# Design review: a helical minibinder for a DUF5659 protein

The starting design was an 84-residue, three-helix minibinder lying across the strands of a DUF5659 domain-containing protein from Hymenobacter sp. PAMC 26628. All structures and binding outcomes here were computed, and none was tested by experiment.

Target sequence: MGFTQSATALEAATIFSSFNINNILVQYTDDDSVMFEFLQAGTYFLLEVFGDGDIAYLRRQGREEPVAYDIRREDLYTTIESMYAAIVGSNVQQ

Starting binder: MSEDREFRVKYPVLKKRVERVIKAFDEFGDEFSPYARRLFERLLSLIEELEGTSDPEVRRYLLRRARRILLILKVEIREERRRR

Modelled complex:
Amino acid sequence: MGFTQSATALEAATIFSSFNINNILVQYTDDDSVMFEFLQAGTYFLLEVFGDGDIAYLRRQGREEPVAYDIRREDLYTTIESMYAAIVGSNVQQ
Amino acid sequence: MSEDREFRVKYPVLKKRVERVIKAFDEFGDEFSPYARRLFERLLSLIEELEGTSDPEVRRYLLRRARRILLILKVEIREERRRR
């Protein structure tokens, strides 16, 4: 069986590309999900788009307990934008 | 009908992920934090509830809750393996 990439995963990849985030690791799972991971200023970010198009988001600051939420498809751009805003704000202050 | 098809697609994927977490806890269970162990116990309880209901709305809710816990546990398991 081959993988089928969802339209939502392609949309997420396109949005990440538009923000010029250079340290994103993209991983494909054996159950048709796509994970977008990166670490910035001690905060770990993970966005997972499942094969059915559902989206989950996890954030872990330092050694704190991770926080995870479901993301509606219409909130995908805003969610990725907020991740980018955190990165840009951190980089500008340096 | 579409809800029943949705469950048939999502549940096998969820079960496979749960089985991987069970395996990790069998291998490293005493070394996981109390937080991760409580989440694991909550996950198993959610799966039992899921298997005991036929209501499509309850199934959808439980699947989403289980997915969030699985995502957290994926990160905890990766961290535990990294410490080794």

Helix 3 made most of the contacts, setting L71, I72 and V75 against a largely nonpolar patch formed by target Y44, L46, A56, L58, P66 and A68. Helix 1 presented K10, R17 and R20 to acidic target residues, while Y35 of helix 2 reached the target loop at E65 and P66.

## The central patch and its acidic rim

The first variant was V13L+I72L+K74M. Binder V13 had touched target D31, I72 had rested on target P66 and A68, and K74 had lain against target M35 while pairing with E48. The predicted effect was unfavorable, so the starting design remained the template, the best design so far. Both leucines kept the old contacts, but M74 lost the salt bridge and only grazed the target, which may explain the decline.

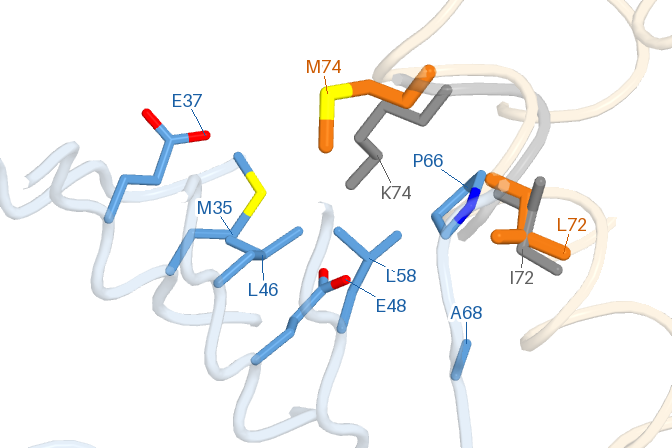
I72L and K74M near target M35, E48, P66 and A68, with old side chains gray, new ones orange and target residues blue. Here and below, any dashes link polar atoms that lie close in one sampled model; the text goes by what most predictions agree on, which may be fewer bonds.

In R17E+R64F+R67S, R17 had paired with target D31 and E48, and R67 with target D52 and D54, while R64 had only brushed the surface. With these edits the binder was predicted to bind far more loosely. No reliable pose emerged, probably because removing three positive charges and adding a negative one suited this acidic surface poorly.

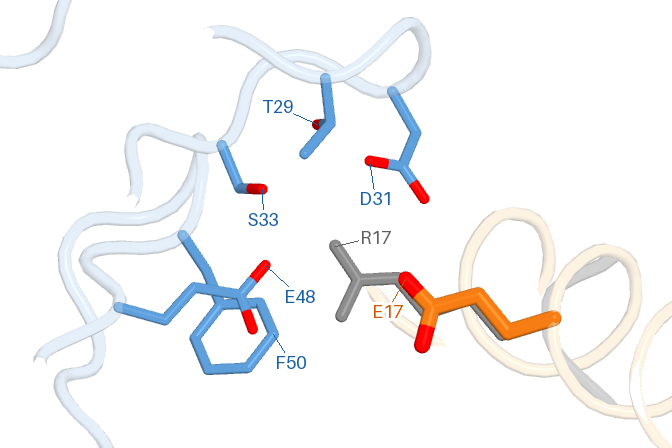
R17E, laid onto the template's pose, near target D31, S33, E48 and F50.

E3A altered a helix 1 residue with no lasting target contact. Against the template, its modelled binding was judged about equivalent, and it was not kept. The alanine likewise stayed clear of the target.

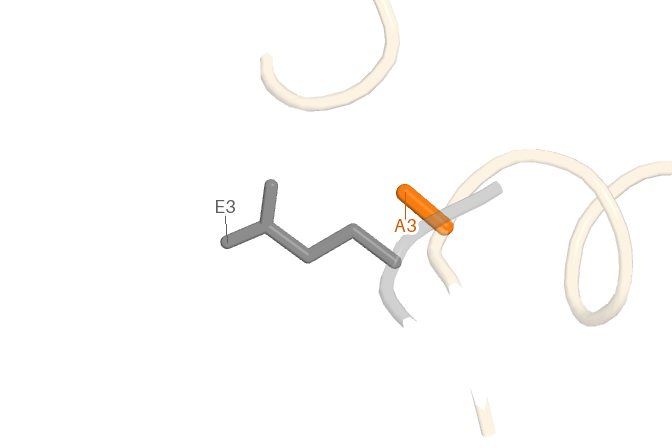
E3A, with no target residue near enough to draw.

R68E+L71F+E79R changed helix 3, where R68 had paired with target D70, L71 had sat on target L46, A56 and L58, and E79 had paired with target R60. Built into the template, these edits loosened predicted binding. F71 touched more of the target, but both charge reversals replaced salt bridges with like-charge neighbors, plausibly outweighing any added packing.

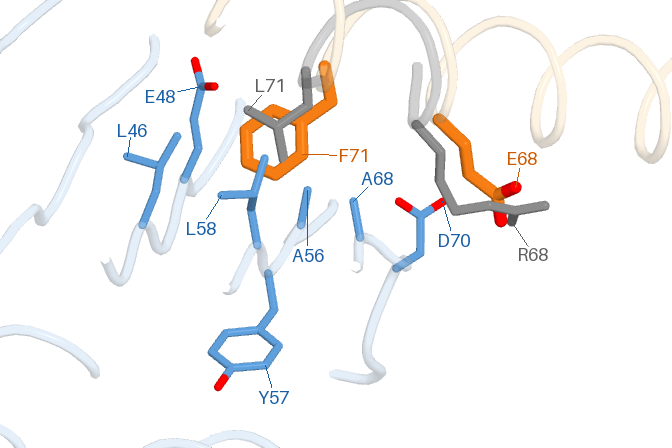
L71F and R68E near target L46, A56, L58 and D70.

## The P66 loop and the neighboring strands

In Y35F+R65E+E76L, Y35 had hydrogen-bonded to the backbone of target P66, E76 had skimmed target R60 and P66, and R65 had no steady partner. Predicted affinity increased, and this variant became the template. F35 gave up the hydrogen bond but stayed against target E65, L76 settled onto target P66, and binder R68 lost its bridge to target D70. Leucine against the nonpolar proline ring may have helped, though no edit was isolated.

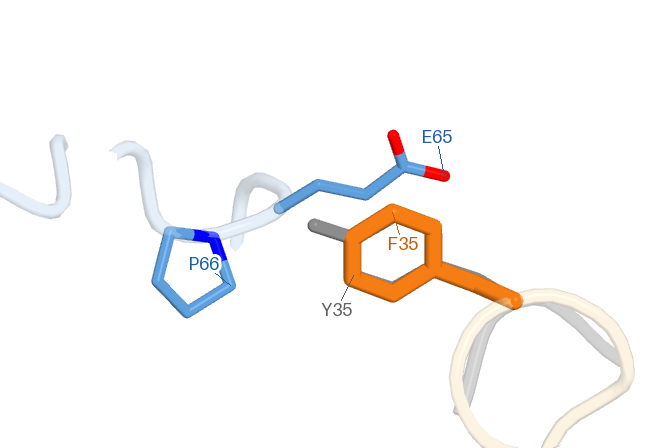
Y35F beside target E65 and P66.

K10R+R17I+R68E+E79S followed. K10 had paired with target D54, R17 with target D31, and E79 with target R60 and R63, while R68 had lain on target A68 and Y69. The computed effect was strongly unfavorable. The binder could not be placed with confidence, and poorer charge matching was a likely cause.

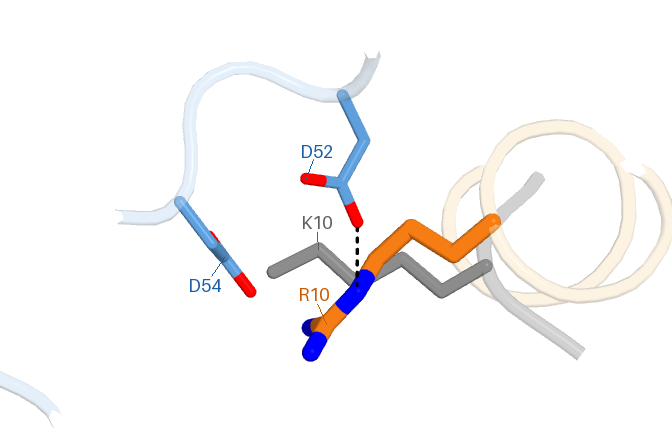
K10R near target D52 and D54.

R68Y+L71I+E79T replaced the same R68 and E79, along with L71, then on target L46, A56, Y57 and L58. So edited, the binder was expected to bind much more loosely. Y68 kept the old packing, T79 made a hydrogen bond to target R60 in place of the salt bridges, and I71 traded target L46 and Y57 for F50. Weaker charge pairing and the different fit of a beta-branched side chain could both have contributed.

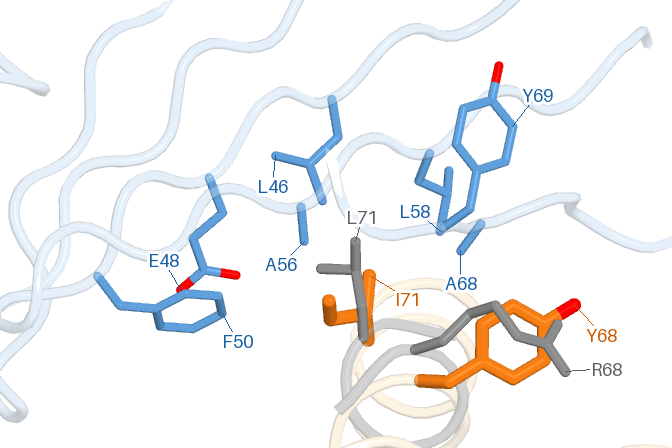
L71I and R68Y near target L46, F50, L58, A68 and Y69.

I72M changed a single residue resting on target P66 and A68. Its modelled binding was judged better than the template's, and the edit was carried forward. M72 kept both contacts and added target V67, while binder F35 reached target P66. The longer, flexible side chain probably followed this surface more closely.

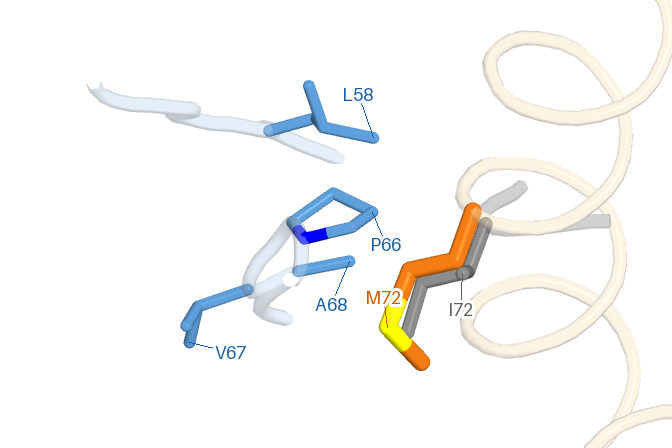
I72M near target L58, P66, V67 and A68.

## The edges of the interface and the scaffold behind it

V13I enlarged the side chain touching target D31. Introduced into the template, it roughly preserved predicted binding and was not retained. I13 made the same contact, so the extra carbon apparently added little.

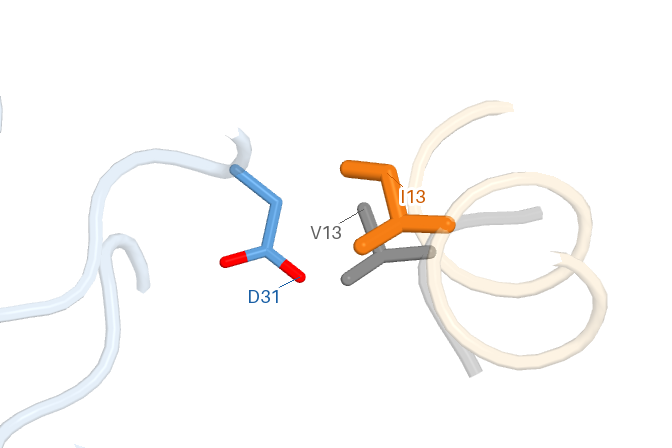
V13I beside target D31.

In F35Y+R38E+R83F, F35 had covered target E65 and P66, R38 had grazed target E65, and R83 had stood near the like-charged target R63. Predicted affinity decreased. Y35 no longer touched target P66, binder M72 lost target V67, and neither E38 nor F83 held a contact. Looser packing along the loop may have been responsible.

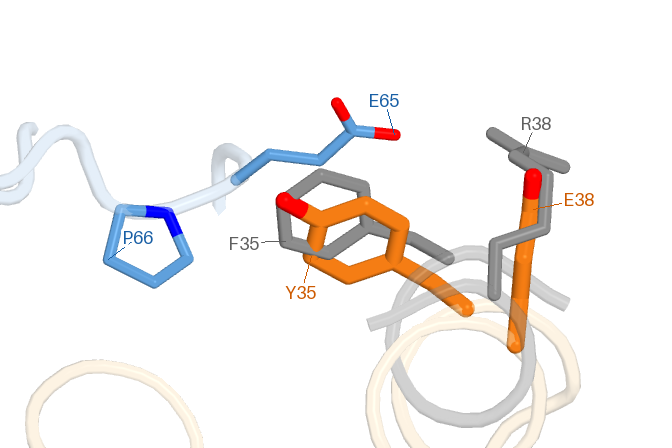
F35Y and R38E near target E65 and P66.

K10A+R64G+E79D+R81K affected the salt bridges from K10 to target D52 and D54, R64 to target D70, and E79 to target R60 and R63; R81 had no steady contact. The computed effect was about neutral, and the template stood. A10 and G64 scarcely reached the target, but D79 kept its bridges and binder R68 paired with target D70, perhaps compensating.

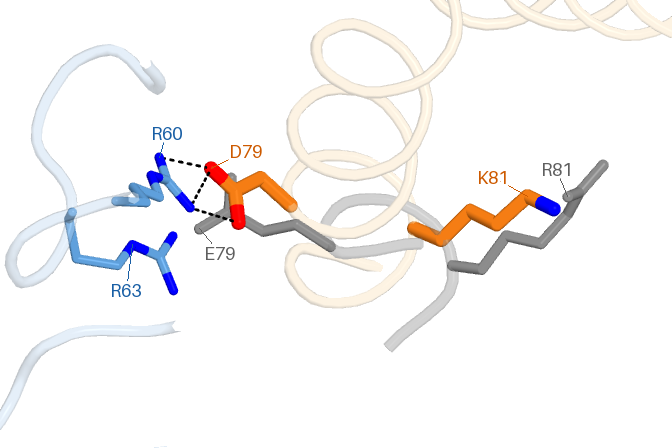
E79D and R81K, with target R60 and R63.

V13I+T53A+L63I combined the edit beside target D31 with two at positions lacking stable target contacts. With all three, the binder was predicted to bind more tightly, and it became the template. I13 still touched target D31, while binder K10 and R64 each lost a salt bridge, so the contacts did not explain the gain. Since V13I alone had been neutral, the other edits probably played a part.

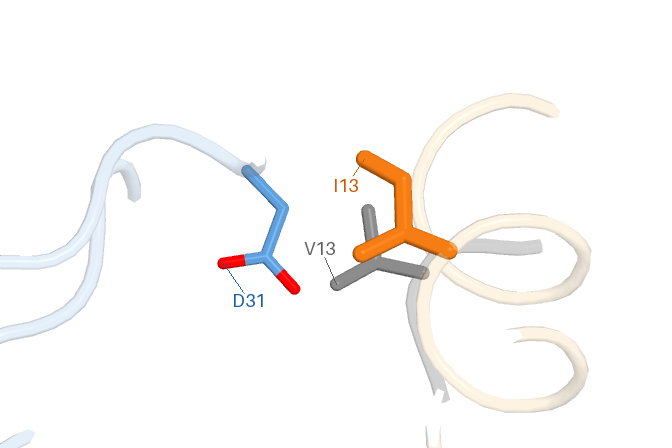
V13I next to target D31.

R17N+R67P+R68L replaced three arginines: R17 had bridged target D31 and E48, R67 had bridged target D52 and D54, and R68 had lain along target A68 to D70. Compared with the template, its modelled binding was judged worse. L68 kept the packing but lost a backbone hydrogen bond, N17 only hydrogen-bonded to target D31, and P67 just brushed target F50. Lost salt bridges and a proline within helix 3 were both plausible causes.

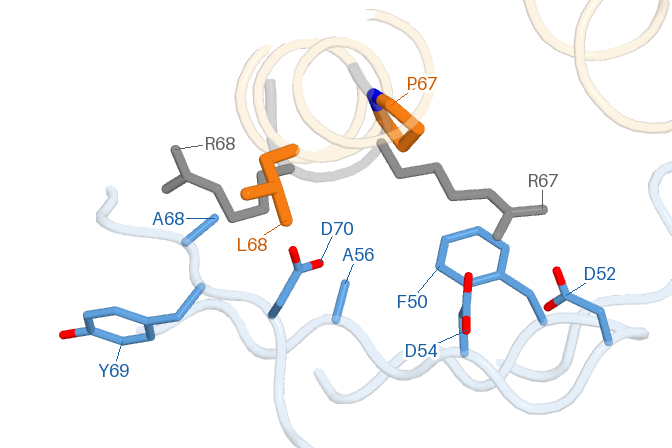
R68L and R67P near target F50, D52, D54, Y69 and D70.

P12S+F25Y+F40Y+Y61S changed four residues, none in steady contact with the target. Engineered into the template, the edits tightened predicted binding, and all were kept. The new residues also stayed off the target, and small shifts elsewhere, such as binder K74 meeting target L46, offered no clear explanation. Removing a proline from helix 1 might have steadied the fold.

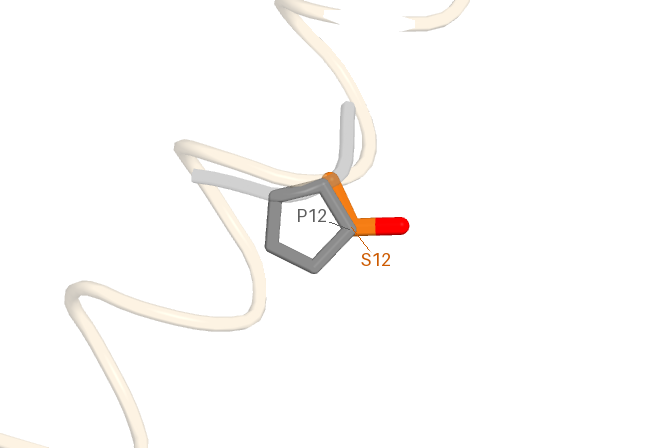
P12S, with no target residue close enough to show.

## Across the strand face

In R67K+L71N+L76P, R67 had paired with target D52 and D54, L71 had occupied the central patch, and L76 had touched target P66. Predicted affinity fell sharply, and no dependable pose was found. A polar asparagine on a nonpolar patch and a helix-breaking proline were the likeliest liabilities.

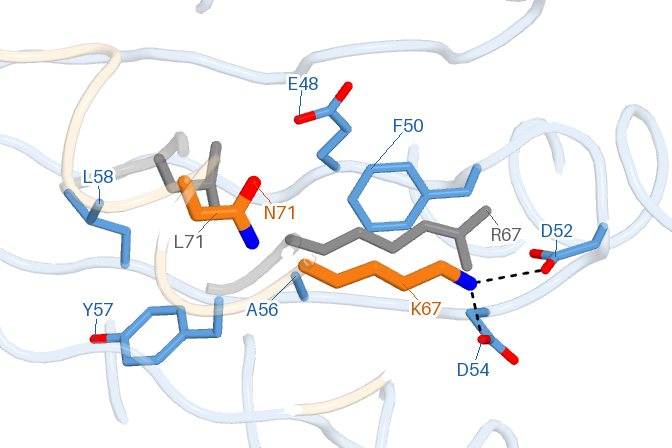
L71N and R67K near target F50, D52, D54, A56 and L58.

In R17H+L76N+R78M, R17 had engaged target D31, S33 and E48, L76 had covered target P66, and R78 had bonded to target E37 and Y44. The predicted effect was highly unfavorable. H17 touched target D31 and F50 without salt bridges, N76 lost steady contact, and M78 only skimmed the surface. Weakening three separate sites probably accounted for the large drop.

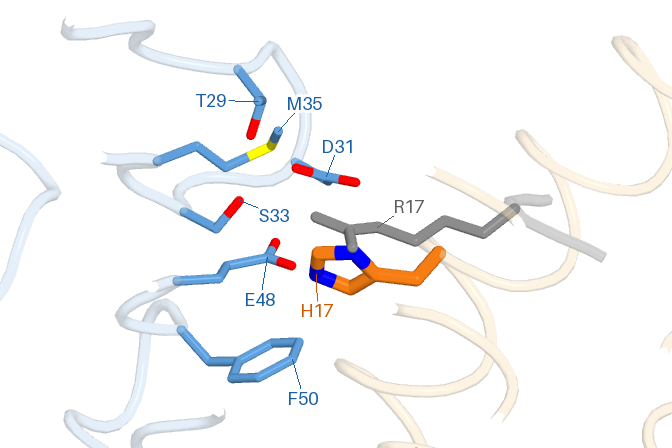
R17H near target D31, S33, E48 and F50.

## The assembled interface

The best design was the template produced by P12S+F25Y+F40Y+Y61S, which also carried Y35F+R65E+E76L, I72M and V13I+T53A+L63I. Its predicted binding was far better than the starting design's, and its interface was modelled with confidence.

Final binder: MSEDREFRVKYSILKKRVERVIKAYDEFGDEFSPFARRLYERLLSLIEELEGASDPEVRRSLIREARRILLMLKVLIREERRRR

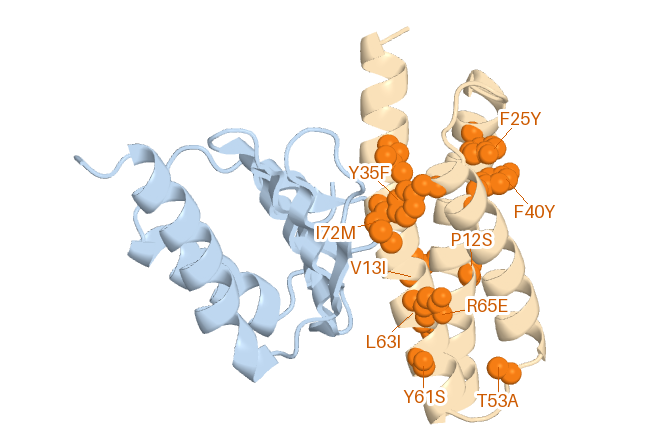
The final complex, with the target pale blue, the binder pale orange and side chains that differ from the start as orange spheres.

The predictions favored a nonpolar center on the binder: leucine at 71 over target L46, A56 and L58, with methionine at 72, leucine at 76 and phenylalanine at 35 around target P66. Only I72M showed its benefit in isolation, and the neighboring V75 was never varied.

Around that center they favored complementary charges, with binder arginines at 17, 67, 68 and 78 facing target acids, and glutamate or aspartate at 79 facing target R60 and R63. Binder K10 and R64 appeared more dispensable, and edits away from the interface accompanied several gains. The changes to avoid, all inferred from combined edits, were removing or reversing those key charges, replacing L71, putting a polar residue at 76 and introducing proline into helix 3.